The target is the ATP-dependent Clp protease adaptor ClpS from a Rhodothermales bacterium.

Target sequence: MRMEEQIAVAVEVDEAPEEGVALGAPWFVILFNDEIHSFDEVVLQVMKATGCSMRRAASLTLKAHNSGQAGVYSGDIGECVRVQAVLSEIALRTELRG

Starting antibody Fv, with heavy (H:) and light (L:) chains each numbered sequentially: VH: QVQLKQSDAELVKPGASVKISCKASGYTYDRYAIHWVKQKPEQGLDWIGYIVMDDGKTKYNEKFKDKVTLTADKSSSTASMHLNSLTSEDSAVYFCKRQTGPYYYWGQGTTLTVSS VL: DILMTQSHKFMSTSVGDRVSITCKASQDIFVVLAWYQQKPGRSPKVLIYSASLRHTGVPDRFTGSGSGTDFTLTISNVQSEDLTDYFCQQSFSFPRTFGVGTKLELK

All structures and outcomes here come from calculation, and none reflects a measured affinity.

Trial 1 applies L:p.Phe94Arg to the starting design, the initial parent. L:Phe94, in CDR-L3, has no steady contact with the target. Predicted binding is reduced, and the parent is kept. The variant has no reliable docking pose, and the contacts do not explain why this position matters.

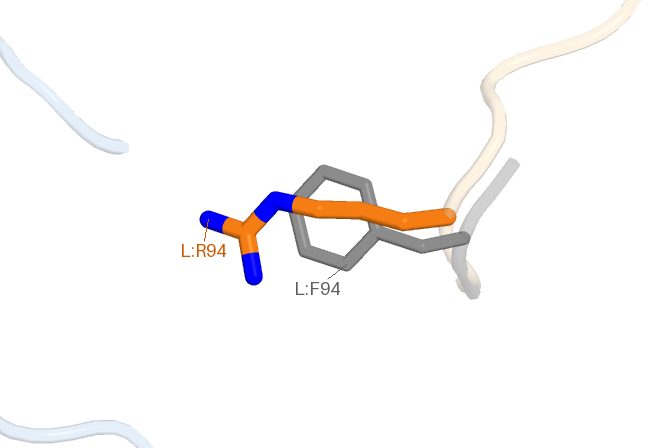
The L:p.Phe94Arg site has no target residue close enough to draw; close-ups show old side chains in gray, new ones in orange and target residues in blue. Here and below, any dashes link polar atoms that lie close in one sampled model; the discussion ignores those that don't recur across predictions.

Trial 2 makes L:p.Leu53Ile in CDR-L2, where the leucine rests against target Met54. The variant is a poorer predicted binder and is set aside. It cannot be placed confidently on the target. Isoleucine is similarly hydrophobic but branches nearer the backbone, so shape probably matters here.

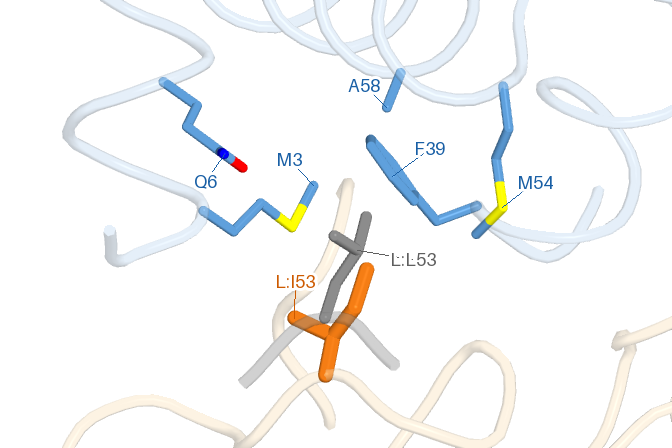
L:p.Leu53Ile is shown with target Met3, Gln6, Phe39, Met54 and Ala58.

Trial 3 pairs H:p.Tyr32Asp with L:p.Arg54Val. H:Tyr32, in CDR-H1, lies against target Glu35, while L:Arg54, in CDR-L2, makes no lasting contact. The calculation strongly disfavors the pair, and the parent stands. No dependable pose emerges. Replacing an aromatic ring with a carboxylate beside Glu35 could cause repulsion, though neither swap is tested alone.

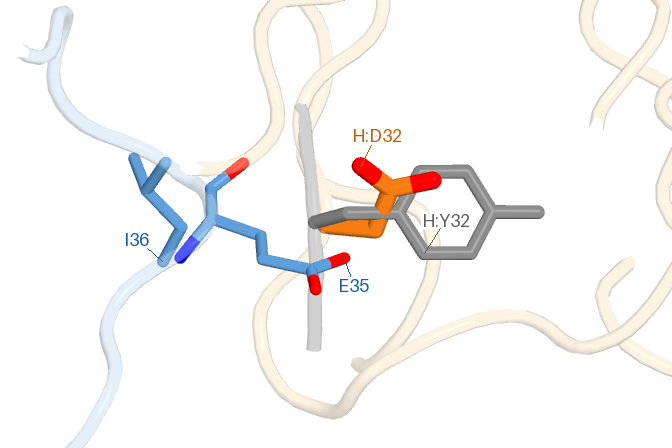
H:p.Tyr32Asp is shown with target Glu35 and Ile36, the variant laid onto the parent's pose.

Trial 4 combines H:p.Gln99Asp and L:p.Arg54Tyr. H:Gln99, in CDR-H3, touches target Ser38 and Phe39, and L:Arg54 has no steady partner. Predicted binding is improved, and this variant becomes the parent. H:Asp99 retains only the Ser38 contact. L:Tyr54 meets target Met1, Arg2 and Gln6 and forms a backbone-to-backbone hydrogen bond with Met3. Elsewhere, H:Tyr104 now lies against target Phe39 and bonds to its backbone, and H:Tyr29 bonds to the backbone of target Asn33. Engaging the target's N-terminus may help, as may making room for H:Tyr104, but the two swaps' contributions cannot be separated.

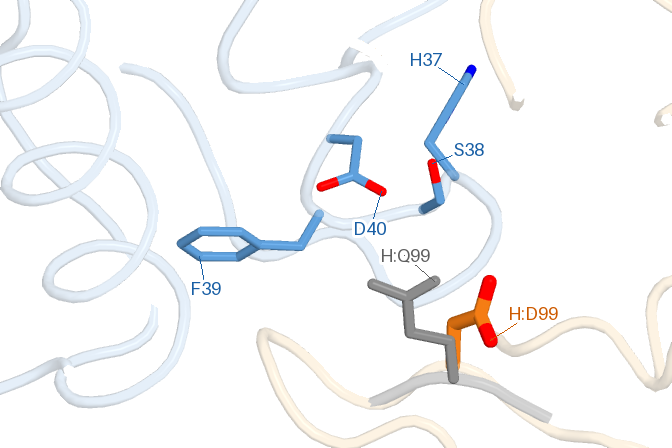
H:p.Gln99Asp is shown with target His37, Ser38, Phe39 and Asp40.

Trial 5 introduces H:p.Arg31Tyr and H:p.Tyr103Glu. H:Arg31, in CDR-H1, leans on target Ile36, and H:Tyr103, in CDR-H3, grazes target Glu4 and His65. Together they are predicted to diminish binding sharply, so neither is retained. The model finds no convincing pose. The pair removes a positive charge and adds a negative one, which may suit this acidic surface poorly.

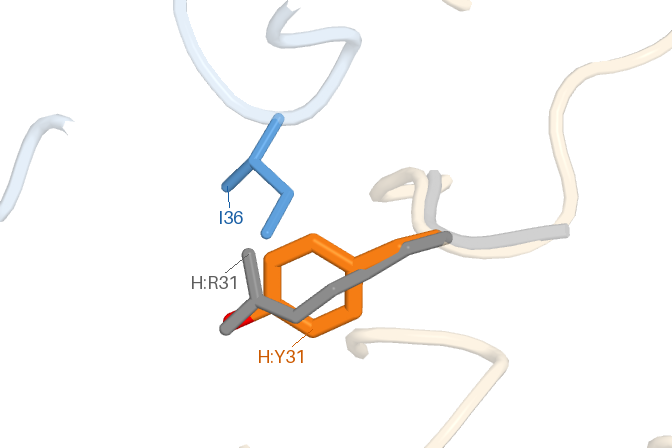
H:p.Arg31Tyr is shown with target Ile36, the variant laid onto the parent's pose.

In trial 6 the swaps are H:p.Ala33Leu and L:p.Leu53His. H:Ala33, in CDR-H1, shares a backbone hydrogen bond with target Glu35 and contacts Ile36. In this parent, L:Leu53 only brushes target Met3, Gln6, Phe39 and Ala58. The result is a much poorer predicted binder and is dropped. Its placement is uncertain. Leucine may crowd the close backbone pairing, or histidine may be too polar for its largely hydrophobic neighbors.

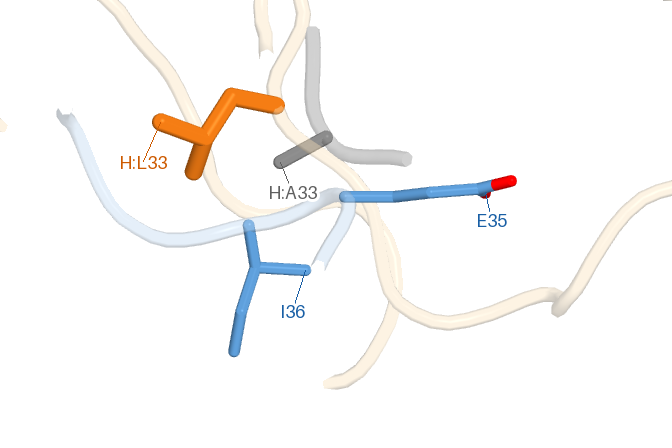
H:p.Ala33Leu is shown with target Glu35 and Ile36.

Trial 7 tests L:p.Leu33Lys with L:p.Ser91Tyr. L:Leu33, in CDR-L1, has marginal contact with target Asp40, as L:Ser91, in CDR-L3, does with target Ser38 and Glu41. Predicted binding is greatly reduced, leaving the parent in place. No pose is well supported. The leucine at this position usually faces an antibody domain's core, where lysine would be costly, and tyrosine may be too large for the serine's space.

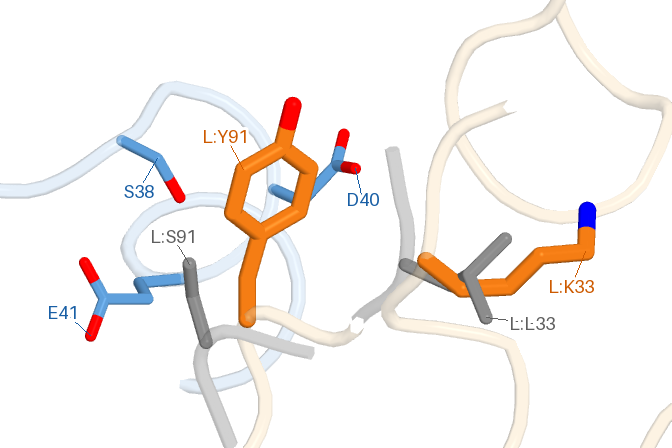
L:p.Ser91Tyr and L:p.Leu33Lys are shown with target Ser38, Asp40 and Glu41.

Trial 8 joins L:p.Ser50Gly to L:p.Phe92Asn. L:Ser50, in CDR-L2, hydrogen-bonds to target Asp40 through both backbone and side chain, and L:Phe92, in CDR-L3, covers target Leu44. The calculation disfavors the combination, which is not carried forward. The complex has no trustworthy arrangement. Glycine lacks the hydroxyl and asparagine lacks the hydrophobic ring, so either could weaken the hold on this target helix.

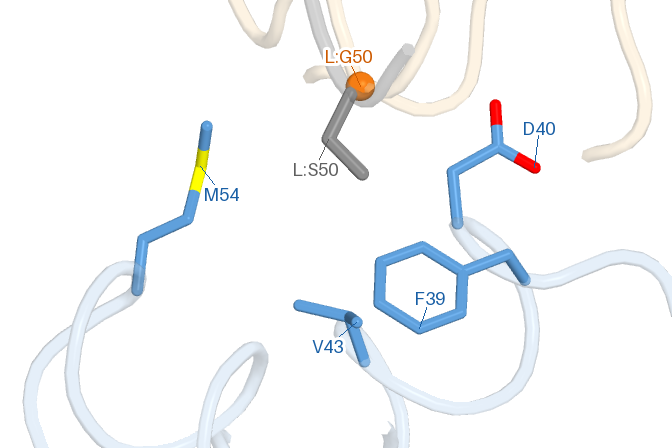
L:p.Ser50Gly is shown with target Phe39, Asp40, Val43 and Met54.

Trial 9 makes H:p.Thr100Ser and L:p.Thr56Ser. H:Thr100, in CDR-H3, contacts target Glu35 and His65, while L:Thr56, in CDR-L2, hydrogen-bonds to target Glu4. The pair is predicted to boost binding, and both swaps pass into the new parent. H:Ser100 forms a hydrogen bond with Glu35, as does H:Tyr27. L:Ser56 bonds to the backbone of target Glu5 and Gln6 and touches Ala8. Meanwhile, L:Tyr49 loses contact with target Met3, and L:Tyr54 with Gln6. Removing the methyl groups may let the hydroxyls orient more freely, although neither swap can be credited individually.

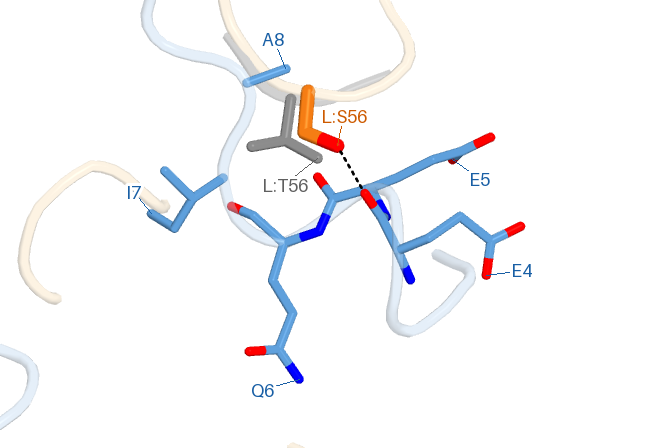
L:p.Thr56Ser is shown with target Glu4, Glu5, Gln6, Ile7 and Ala8, the parent laid onto the variant's pose.

Trial 10 concerns L:p.His55Trp in CDR-L2, where the histidine only skims target Glu5, Gln6 and Ala8. The variant is a better predicted binder and takes over as parent. L:Trp55 settles against target Met3, Glu4 and Leu62. L:Tyr49 and L:Leu53 also pick up Met3, and L:Tyr54 gains contact with target Met1. The larger ring probably fills space between the target's N-terminal segment and the helix bearing Leu62, organizing a hydrophobic cluster around Met3.

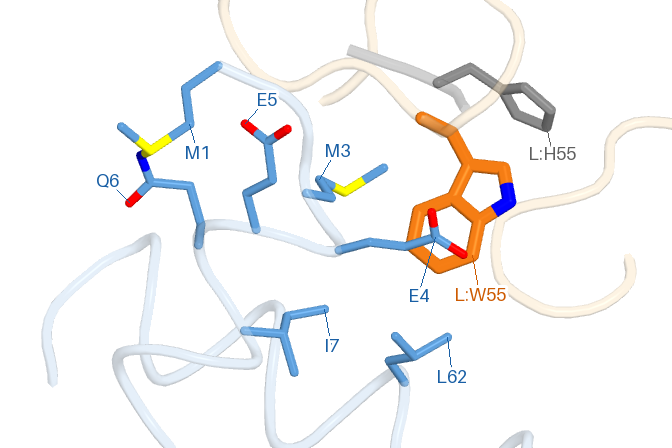
L:p.His55Trp is shown with target Met1, Met3, Glu4, Glu5, Gln6, Ile7 and Leu62.

Trial 11 removes a hydroxyl from CDR-H3 through H:p.Tyr104Phe. The tyrosine lies against target Phe39 and hydrogen-bonds to the backbone of Phe39 and Asp40 and to the Asp40 side chain. Predicted binding is reduced by a large margin, and tyrosine stays. H:Phe104 holds no steady contact, H:Asp99 loses target Ser38, and L:Leu53 loses target Met3. The hydroxyl appears to anchor the ring at the start of the target helix, where backbone groups lack their usual helical partners.

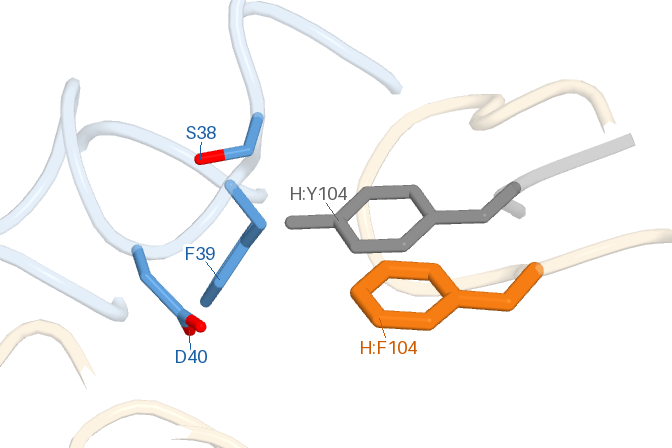
H:p.Tyr104Phe is shown with target Ser38, Phe39 and Asp40.

Trial 12 alters CDR-H1 with H:p.Tyr29Glu and H:p.Ala33Arg. H:Tyr29 contacts target Asn33 and Glu35, while H:Ala33 pairs with the Glu35 backbone and touches Ile36. This variant is heavily disfavored by the calculation and is discarded. H:Glu29 contacts only Glu35, a like charge. H:Arg33 forms a salt bridge with target Glu41 and contacts Ile36, bonding to its backbone, but the pairing with Glu35 disappears. H:Asp99 and H:Ser100 gain bonds to the target backbone, and H:Tyr103 meets target His65, while H:Tyr104 loses its bonds to the Phe39 and Asp40 backbone. The new interactions seemingly fail to make up for those displaced.

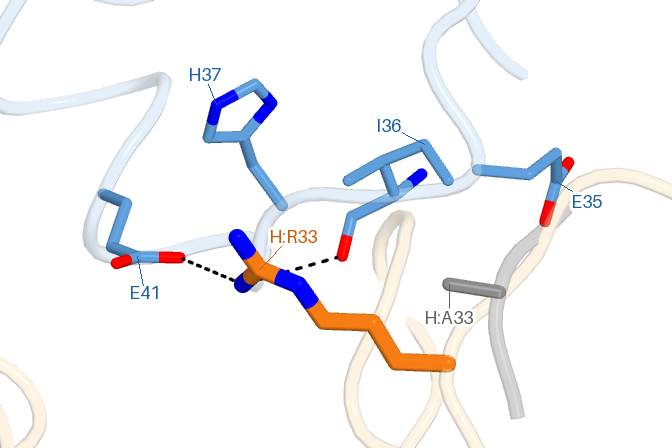
H:p.Ala33Arg is shown with target Glu35, Ile36, His37 and Glu41.

Trial 13 couples H:p.Arg98Leu with L:p.Ser52Glu. H:Arg98, in CDR-H3, forms a salt bridge with target Glu35, and L:Ser52, in CDR-L2, is at the fringe of target Met54. The swaps are predicted to diminish binding severely, and the parent is retained. No reliable pose remains. Leucine cannot balance the charge of Glu35, a plausible cause, but the added glutamate may also contribute.

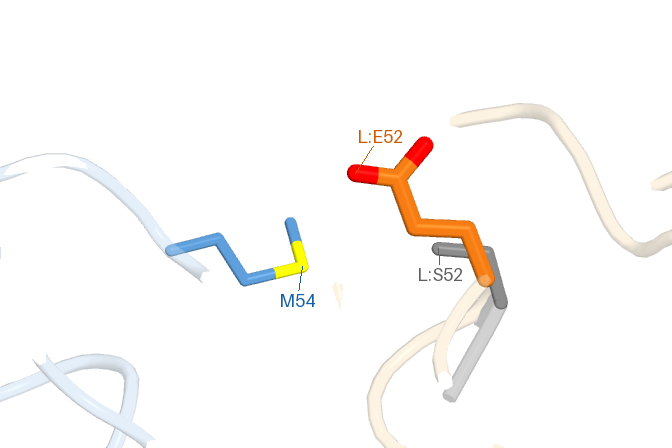
L:p.Ser52Glu is shown with target Met54.

Trial 14 is H:p.Ala33Gly, at the alanine that bonds to the backbone of target Glu35 and rests on Ile36. Glycine gives a far poorer predicted binder and is not adopted. The backbone bond survives, but both this position and H:Val52 lose Ile36. H:Tyr104 also loses its bond to the target Asp40 backbone, and L:Tyr49 loses target Met3. Together with the leucine and arginine variants, each of which carries another swap, this suggests a space fitted to a methyl group.

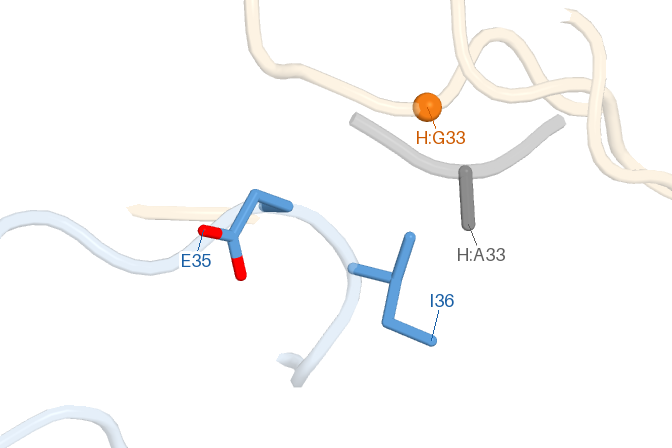
H:p.Ala33Gly is shown with target Glu35 and Ile36.

Trial 15 brings together H:p.Gly101Asp and L:p.Val31Leu. H:Gly101, in CDR-H3, lightly touches target Phe39 and His65, and L:Val31, in CDR-L1, contacts target Met54. Predicted binding is much reduced, so the parent continues. The antibody docks differently, with H:Asp101 grazing target Asn33, His65 and Asn66 and L:Leu31 meeting target Leu62. One or both larger side chains may not fit the parent's arrangement.

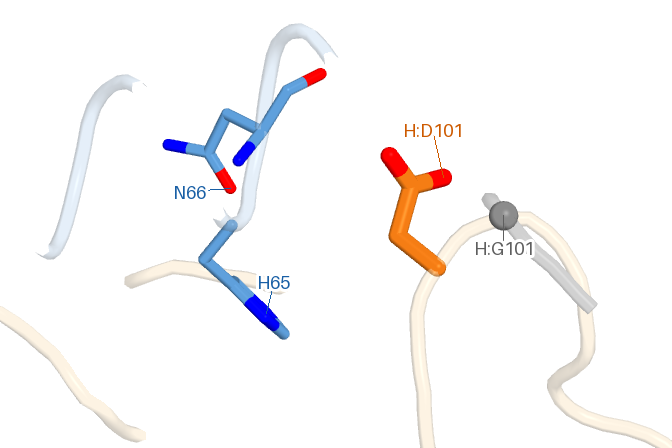
H:p.Gly101Asp is shown with target His65 and Asn66, the parent laid onto the variant's pose.

Trial 16 examines L:p.Leu53Phe, where the leucine now spans target Met3 and Met54. The swap is disfavored by the calculation, and leucine remains. L:Phe53 contacts target Met54, Arg55 and Ala58 but leaves Met3. H:Tyr104 loses its bond to the target Asp40 backbone, and L:Ser56 loses a hydrogen bond that it makes to target Glu4 in the parent. As with isoleucine, hydrophobicity alone seems insufficient without leucine's shape.

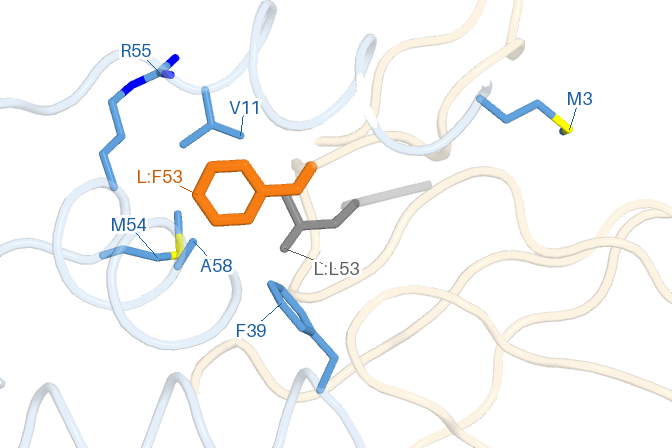
L:p.Leu53Phe is shown with target Met3, Val11, Phe39, Met54, Arg55 and Ala58.

Trial 17 combines the reversion L:p.Tyr54Arg with L:p.Ser91Asp. L:Tyr54 contacts target Met1 and Arg2 and pairs with the Met3 backbone, while L:Ser91 sits loosely beside target Ser38, Asp40 and Glu41. The calculation strongly disfavors this variant, and the parent is kept. Its pose is unresolved. Each swap puts a charge near a like one, arginine by Arg2 and aspartate by Asp40 and Glu41, so either could be responsible.

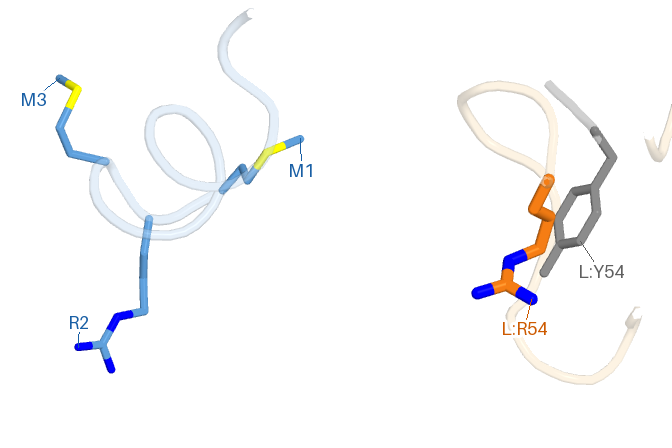
L:p.Tyr54Arg is shown with target Met1, Arg2 and Met3.

The best design overall comes from trial 10 and carries H:p.Gln99Asp, H:p.Thr100Ser, L:p.Arg54Tyr, L:p.His55Trp and L:p.Thr56Ser. It is a far better predicted binder than the starting design, although its modelled interface is only moderately confident.

Final sequence: VH: QVQLKQSDAELVKPGASVKISCKASGYTYDRYAIHWVKQKPEQGLDWIGYIVMDDGKTKYNEKFKDKVTLTADKSSSTASMHLNSLTSEDSAVYFCKRDSGPYYYWGQGTTLTVSS VL: DILMTQSHKFMSTSVGDRVSITCKASQDIFVVLAWYQQKPGRSPKVLIYSASLYWSGVPDRFTGSGSGTDFTLTISNVQSEDLTDYFCQQSFSFPRTFGVGTKLELK

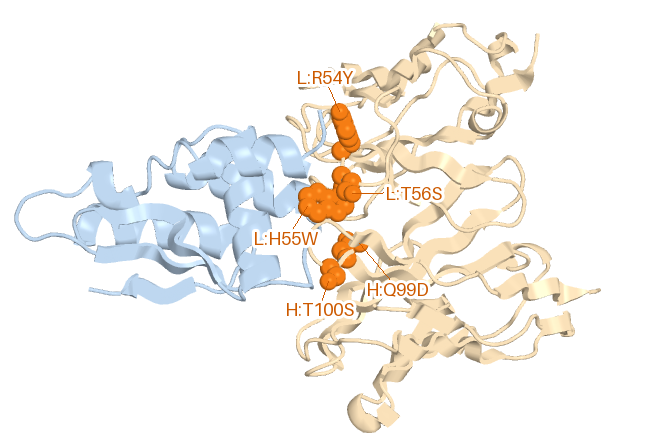
The final complex is shown with the target in pale blue, the binder in pale orange and side chains that differ from the start as orange spheres.

On this target, the predictions favor hydrogen-bond donors and positive charges at the acidic stretch from Glu35 to Glu41. Target Glu35 takes a salt bridge from H:Arg98, a hydroxyl from H:Ser100 and a backbone bond from H:Ala33, whose methyl group meets Ile36. Target Phe39 and Asp40 call for the hydroxyl-bearing ring of H:Tyr104, with L:Ser50 also bonding to Asp40, and target Glu41 pairs with L:Arg96. Single swaps support H:Ala33 and H:Tyr104 most directly.

Beside this polar center, the predictions favor well-fitted hydrophobic side chains: L:Trp55 against target Met3 and Leu62, L:Leu53 between target Met3 and Met54, and L:Tyr54 along the N-terminus. H:Pro102 covers target Phe39, Leu62 and His65, and L:Phe30, L:Val32 and L:Phe92 surround target Leu44.

The calculations argue against removing the H:Tyr104 hydroxyl, resizing H:Ala33, reshaping L:Leu53 or replacing L:Phe94 with arginine. With less certainty, because the evidence comes from paired swaps, they also disfavor enlarging H:Gly101 or L:Ser91 and placing acids at H:29, H:32 or L:91, next to the target's own carboxylates.